Q: The target is an NYN domain-containing protein from Eubacteriales: MKTAILVDGGFYTRRAQKVFGDISAKDRATELVNYCKRHLNSHGENNDLYRIFYYDCPPTSKRIYHPFLQKQVEQIILISGDSDFVSAAKLARREGIDFILDPLGAPIKPDLFEHIDGLRTCDKAYTQNVTAIHKK

The starting design is an 83-residue minibinder: MEIDIDKKDGEVEPTIRSERMNIFVKIFEDEDGNYYLPELNLTDIKDRELKRDLRRIIRDGLEKGEKPEEIFRKFVRRVREAQ

Here is the predicted structure of the unmutated complex.
Amino acid sequence: MKTAILVDGGFYTRRAQKVFGDISAKDRATELVNYCKRHLNSHGENNDLYRIFYYDCPPTSKRIYHPFLQKQVEQIILISGDSDFVSAAKLARREGIDFILDPLGAPIKPDLFEHIDGLRTCDKAYTQNVTAIHKK
Amino acid sequence: MEIDIDKKDGEVEPTIRSERMNIFVKIFEDEDGNYYLPELNLTDIKDRELKRDLRRIIRDGLEKGEKPEEIFRKFVRRVREAQ
Repeated sequence: MKTAILVDGGFYTRRAQKVFGDISAKDRATELVNYCKRHLNSHGENNDLYRIFYYDCPPTSKRIYHPFLQKQVEQIILISGDSDFVSAAKLARREGIDFILDPLGAPIKPDLFEHIDGLRTCDKAYTQNVTAIHKK
Repeated sequence: MEIDIDKKDGEVEPTIRSERMNIFVKIFEDEDGNYYLPELNLTDIKDRELKRDLRRIIRDGLEKGEKPEEIFRKFVRRVREAQ
């Protein structure tokens, strides 16, 4: 399955620093690439990487959705804790693109959950700290 | 379809597997006894209404504090009705 991986760089860096400690920017980038490879091979899937998009500012639906992706990919994996992606998820679904969220163990707003096709975090160190979807 | 519910290291890890569909749902229990959803894969389900119903079964069950066994029973029932 042809796949784009979209990374909220600030979110990833903060979560990875909290869970795995402070390391050089070069080593963090290497860690991210290896993490993305785990996504591509998750659950025995053989996914083809189209591109990793790295956003050094918090992304929004407008910033992460590129119209040309509907012609190039069948799946989007978004690594972000920001819940402002409902429009992007709806648009991906309308175009037949699977929308996978990886919040690295962060909570997910119910409105976003209503529109994702998958939720996946590819390291147990992130998920040991609970992802909550329910209202309390 | 095979459904297993395991409690391991404070986890409840049911797995839904089918020869026809790669569907994966995990519900874990934290130290306070609250249930949460670390992982979900519905990508093999192409029926948009079925996928929506399954997401609602999971969300509503977790919000109401339903036990994972009941959530998974409703989930499996809805999948079987679509087959």

Where do they meet?

A: The binder's fourth strand and following loop make backbone hydrogen bonds with target Leu119 and Asp117, while its helix faces target Arg93, Phe113 and Glu114. Every structure and outcome here is a computed prediction, with nothing measured in a lab.

Q: Does Arg55Trp, in the binder's helix, leave binding intact?

A: No, it impairs predicted binding. Arg55 rests against target Phe113 and Glu114 and hydrogen-bonds to the backbone of Glu114 and Ile116. Tryptophan probably cannot reproduce those bonds, though the variant has no reliable placement on the target.

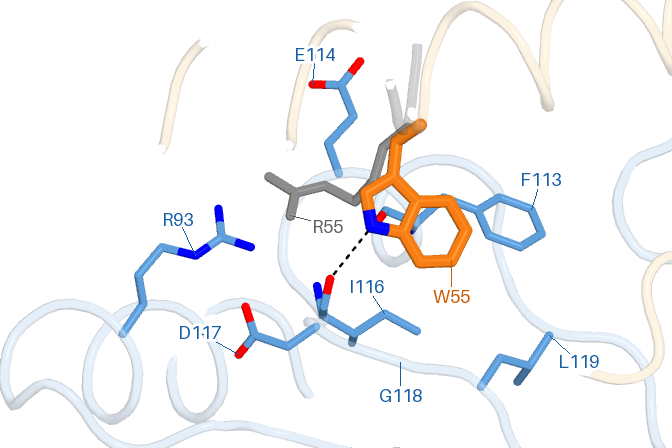
Arg55Trp near target Arg93, Phe113, Glu114 and Ile116, with the old side chain gray, the new one orange and target residues blue. These views use one predicted model apiece and draw its polar contacts as dashes; some don't hold up in repeat predictions, and the text doesn't count them.

Q: Is Glu39Asp + Leu40Ala + Lys46His + Leu62Thr tolerated without loss of affinity?

A: No, predicted affinity drops, and the new contacts are uncertain. On the fourth strand, Glu39 hydrogen-bonds to target His43 and Leu40 lies against target Phe113, whereas loop Lys46 and helix Leu62 only graze the target. The shorter strand side chains may fall out of reach, but no substitution is isolated.

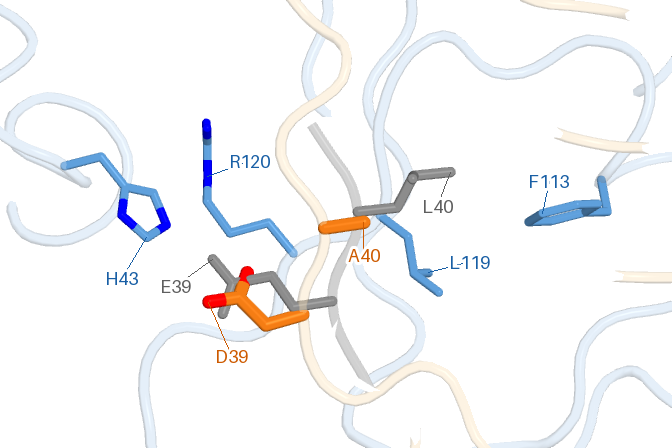
Leu40Ala and Glu39Asp laid onto the earlier pose, with target His43, Phe113, Leu119 and Arg120.

Q: Tell me whether Pro38Glu affects binding.

A: It seems to: modelled binding improves. Pro38, in the fourth strand, sits against target Thr127. Glutamate only brushes Thr127 and Leu119, but binder Leu40 gains packing against target Leu119, so removing proline may let the strand settle better. This variant becomes the parent sequence, the one that further variants are built on and compared with.

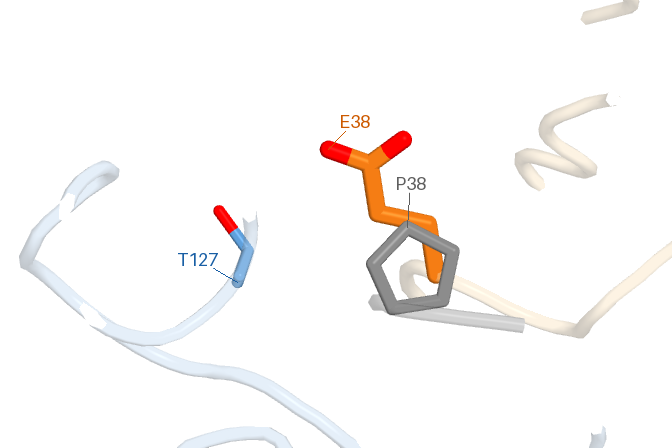
Pro38Glu beside target Thr127.

Q: Does Glu39Asn + Leu42Ile + Thr43Ile + Lys51Ile preserve binding?

A: No, predicted binding is severely impaired, with no dependable pose. In the parent sequence, Glu39 bonds to target His43, and the other three converge on target Asp117: Leu42 through its backbone, Thr43 by packing and Lys51 by a salt bridge. Losing both charged side chains is a plausible cause.

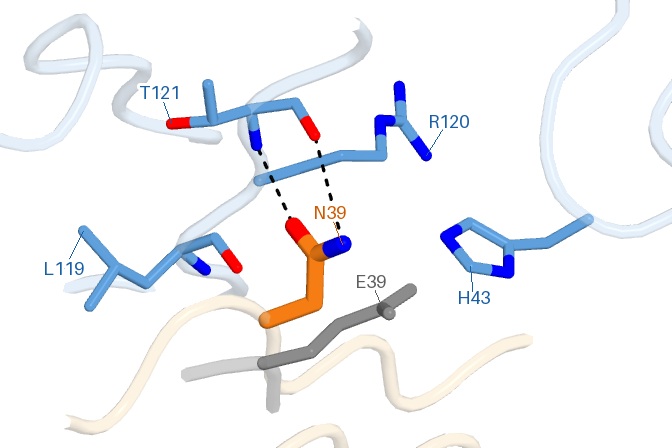
Glu39Asn near target His43, Leu119 and Arg120.

Q: Is Leu40Pro tolerated?

A: No, computed affinity falls sharply, and the binder's position becomes unclear. Leu40 touches target Phe113 and Leu119 and pairs with the latter's backbone. Proline lacks an amide hydrogen and distorts strands, so it probably disrupts that pairing.

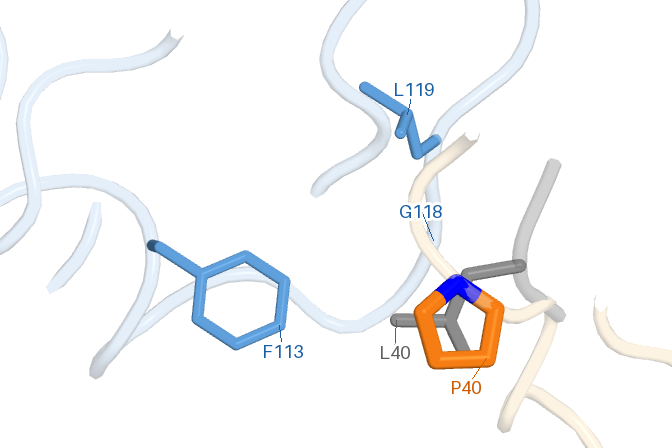
Leu40Pro laid onto the earlier pose, with target Phe113, Gly118 and Leu119.

Q: Does Leu40Tyr + Arg55Tyr + Leu62Tyr + Glu63Asn affect binding?

A: It seems to: predicted binding weakens greatly, leaving no trustworthy complex. Leu40 and Arg55 both contact target Phe113, while helix residues Leu62 and Glu63 make little or no contact. Tyrosines may crowd that patch, although the blame cannot be divided.

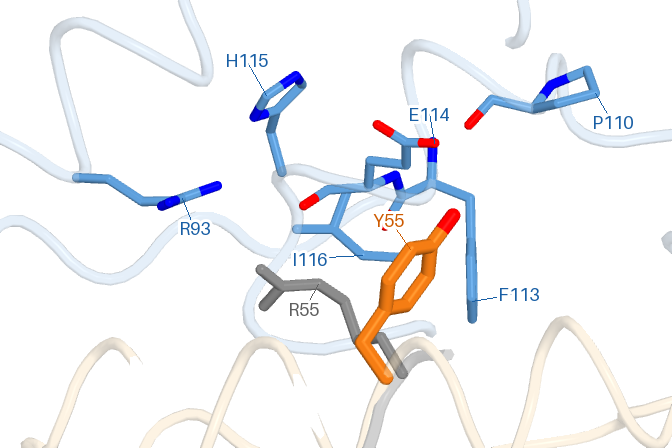
Arg55Tyr laid onto the earlier pose, with target Arg93, Phe113, Glu114 and Ile116.

Q: Does Leu37Lys leave binding intact?

A: No, it badly impairs modelled binding. Leu37, on the fourth strand, nestles against target Phe113, Leu119 and Ile133. Lysine's contacts are unresolved, but burying a charge among these nonpolar groups is likely costly.

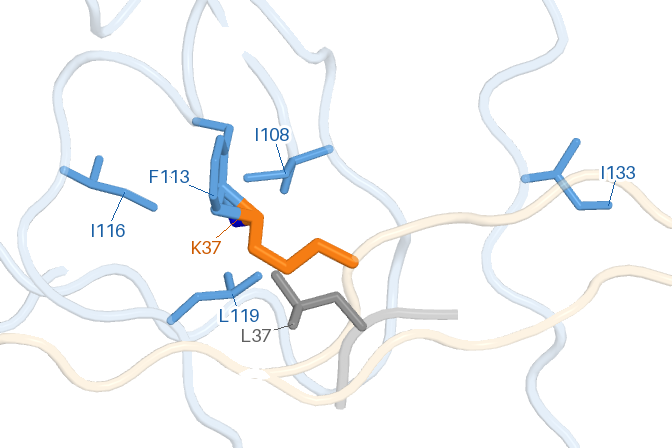
Leu37Lys among target Phe113, Leu119 and Ile133.

Q: Is Thr43Arg tolerated without loss of affinity?

A: Yes, and predicted affinity even improves. Threonine in this binder loop touches target Asp98 and Asp117. Arginine keeps both and adds a salt bridge to target Glu45, a hydrogen bond to Gln75 and packing against Ile100. Its reach and charge appear to suit this acidic patch, despite target Arg120 nearby. It joins the parent sequence.

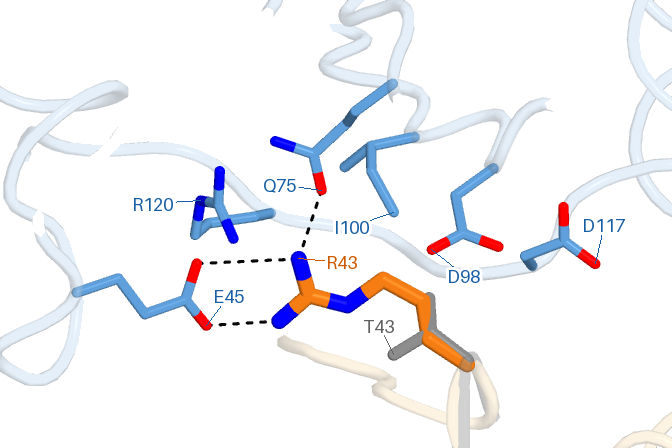
Thr43Arg with target Glu45, Gln75, Asp98, Ile100 and Asp117.

Q: Tell me whether Glu39Met affects binding.

A: It seems to: computed binding is much weaker, with no clear pose. Glu39 lies against target His43 and Arg120 and hydrogen-bonds to the histidine. Methionine offers length without a carboxylate, suggesting that the polar group matters.

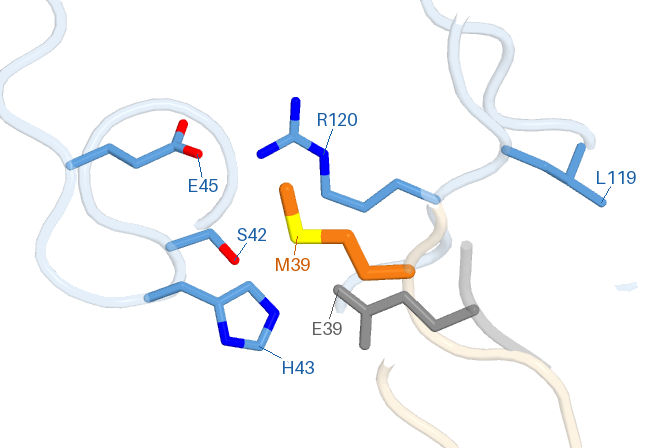
Glu39Met near target His43 and Arg120.

Q: Does Leu37Tyr preserve binding?

A: No, predicted binding suffers heavily, and the variant cannot be placed reliably. Leucine fits against target Phe113 and Leu119, where a larger ring with a hydroxyl may not.

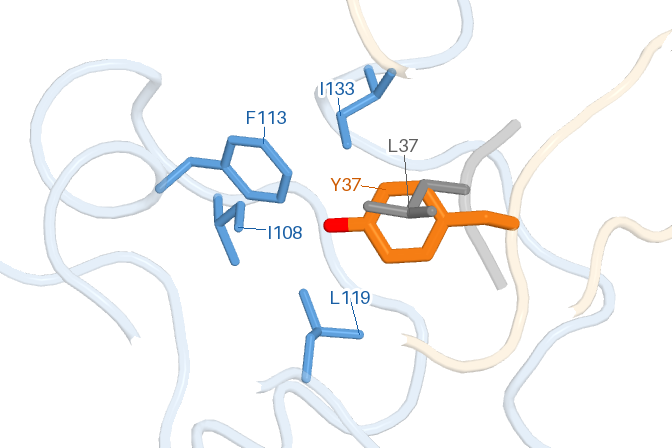
Leu37Tyr with target Ile108, Phe113, Leu119 and Ile133.

Q: Is Leu37His tolerated?

A: No, expected affinity drops steeply, and no dependable contacts replace leucine's with target Phe113 and Leu119. Lysine, tyrosine and histidine all add polarity and change shape, so this spot seems to prefer a compact aliphatic group.

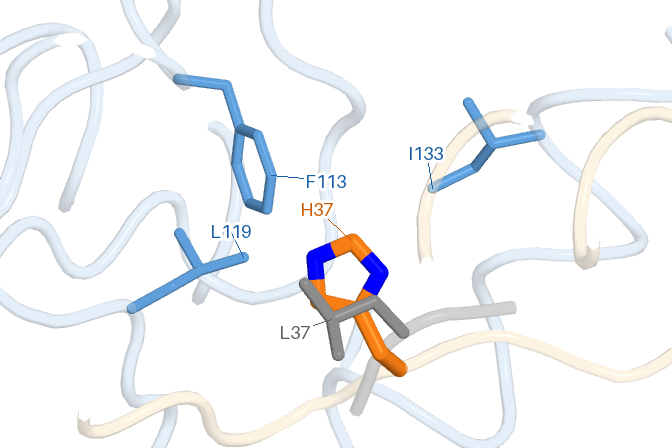
Leu37His beside target Phe113, Leu119 and Ile133.

Q: Does Tyr36Met + Asn41Asp + Leu42Tyr + Arg55Val affect binding?

A: It seems to: modelled binding weakens greatly, and the pose is uncertain. Strand residues Tyr36 and Asn41 only skim the target, and Leu42 bonds to target Asp117 through its backbone. Valine cannot make Arg55's side-chain hydrogen bonds to target Glu114 and Ile116, which makes it a suspect, though not an isolated one.

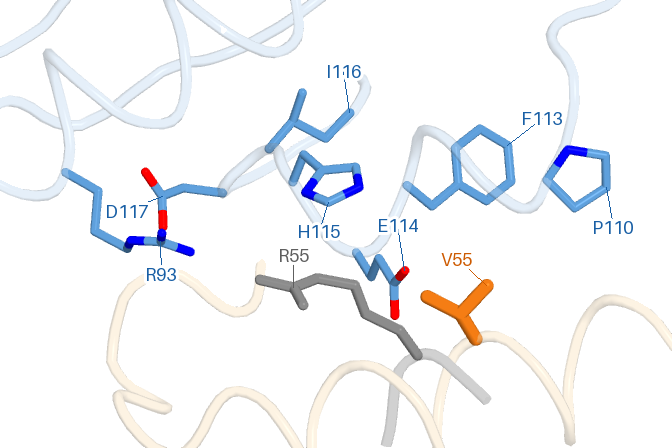
Arg55Val near target Phe113, Glu114, His115 and Ile116.

Q: Does Glu11Leu leave binding intact?

A: Yes, predicted binding is essentially untouched. Neither side chain in this binder loop holds a consistent target contact here. The parent sequence keeps Glu11.

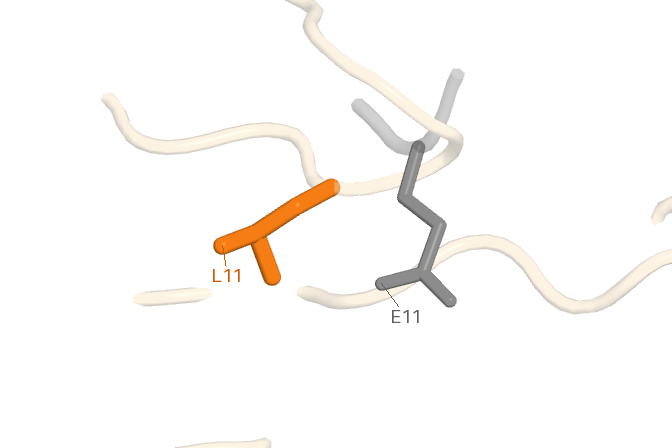
Glu11Leu with the old binder laid onto the new pose and no target residue close enough to draw.

Q: Is Glu11Lys + Tyr36His + Glu39Gln + Arg43His tolerated?

A: No, much of the predicted affinity is lost, and no convincing complex emerges. Glu11 and Tyr36 make little or no contact in the parent sequence, but Glu39 bonds to target His43, and binder Arg43 reaches target Glu45 and Gln75. Disturbing these polar links together may explain the loss.

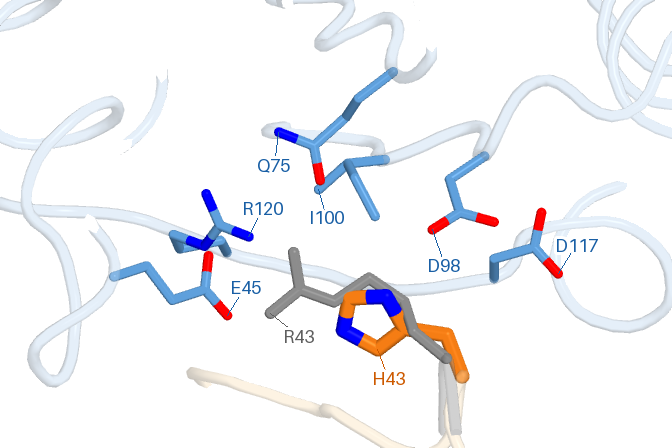
Arg43His with target Glu45, Gln75, Asp98 and Asp117.

Q: Tell me whether Phe28Arg affects binding.

A: It doesn't appear to in the predictions. Phe28, on the third strand, only grazes target Thr127, and arginine finds no lasting partner, so little seems to be at stake. Phe28 stays.

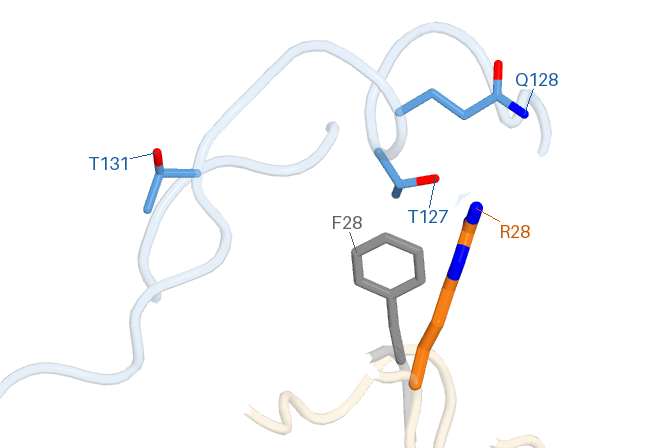
Phe28Arg near target Thr127, Gln128 and Thr131.

Q: Does Arg59Trp leave binding intact?

A: Yes, and it improves predicted binding. Arg59, in the helix, touches target Phe113 and His134 and forms a salt bridge with Glu114. Tryptophan instead lies against target Ile108, Pro110 and Phe113. Covering this nonpolar surface apparently outweighs the lost salt bridge, and Trp59 enters the parent sequence.

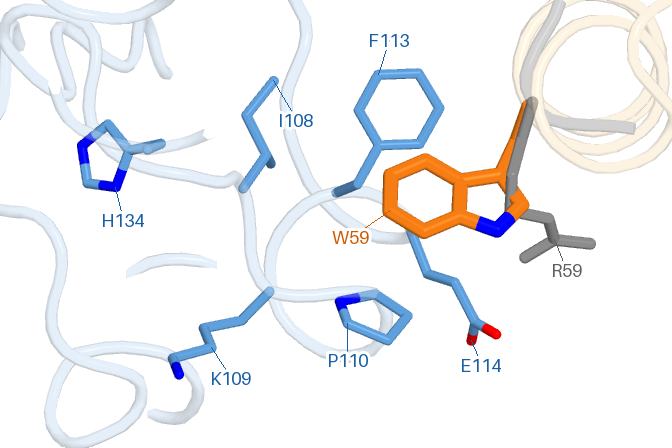
Arg59Trp with target Ile108, Pro110, Phe113 and Glu114.

Q: Is Ile3Val + Asp32Glu + Asn41Asp + Arg48Glu tolerated?

A: Yes, and computed affinity even improves, so all four are kept. In the helix, Arg48Glu turns a like-charge encounter with target Arg93 into a salt bridge, a plausible source of the gain, though no variant isolates it. Position 3, on the first strand, has no steady contact either way, and loop position 32 shifts from brushing target Lys135 to brushing Lys136. There are possible costs: binder Asp41 sits near target Glu45, binder Lys51 is now near target Arg93, and binder Leu40 loses its packing against target Leu119.

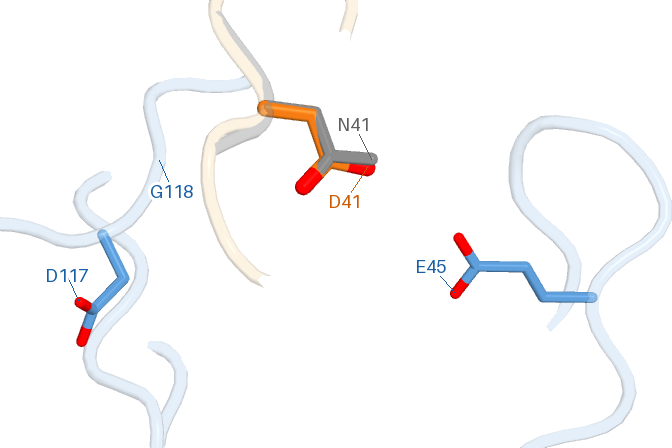
Asn41Asp near target Glu45, Asp117 and Gly118.

Q: Which design is best overall?

A: The one carrying Ile3Val + Asp32Glu + Pro38Glu + Asn41Asp + Thr43Arg + Arg48Glu + Arg59Trp. It is predicted to bind far better than the start, with a confidently modelled interface that also includes a salt bridge from binder Glu11 to target Lys124.

Its sequence is: MEVDIDKKDGEVEPTIRSERMNIFVKIFEDEEGNYYLEELDLRDIKDEELKRDLRRIIWDGLEKGEKPEEIFRKFVRRVREAQ

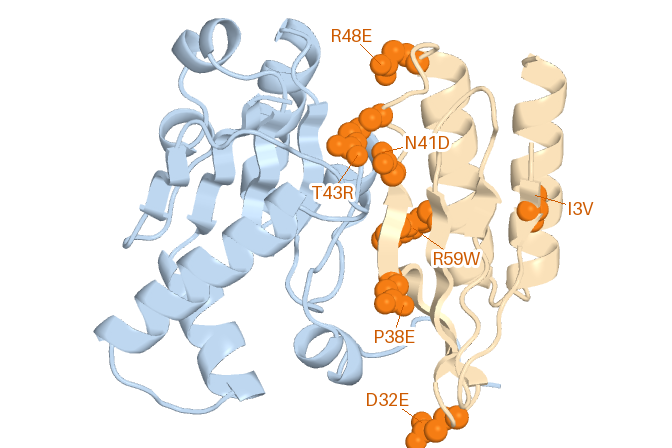
The whole final complex, with the target pale blue, the binder pale orange and side chains that differ from the start as orange spheres.

Q: What does this target want from a binder?

A: The predictions favor a strand and loop whose backbone at positions 40 and 42 pairs with target Leu119 and Asp117. Around target Phe113 they favor nonpolar binder side chains: leucines at 37 and 40, and a tryptophan at 59 that extends to target Ile108 and Pro110.

Beside that patch, they favor matched polar partners: binder Glu39 for target His43, binder Arg43 for target Glu45 and Gln75, and binder Arg55 for the target backbone at Glu114 and Ile116. Salt bridges from binder Glu48 to target Arg93 and from binder Lys51 to target Asp117 also look useful, though that evidence comes from combined substitutions.

They disfavor proline at binder position 40, charged or polar aromatic side chains at 37, and replacing Glu39 or Arg55. Tryptophan appears to pay where it meets nonpolar surface, as at 59, but not where it displaces hydrogen bonds to the target's backbone, as at 55.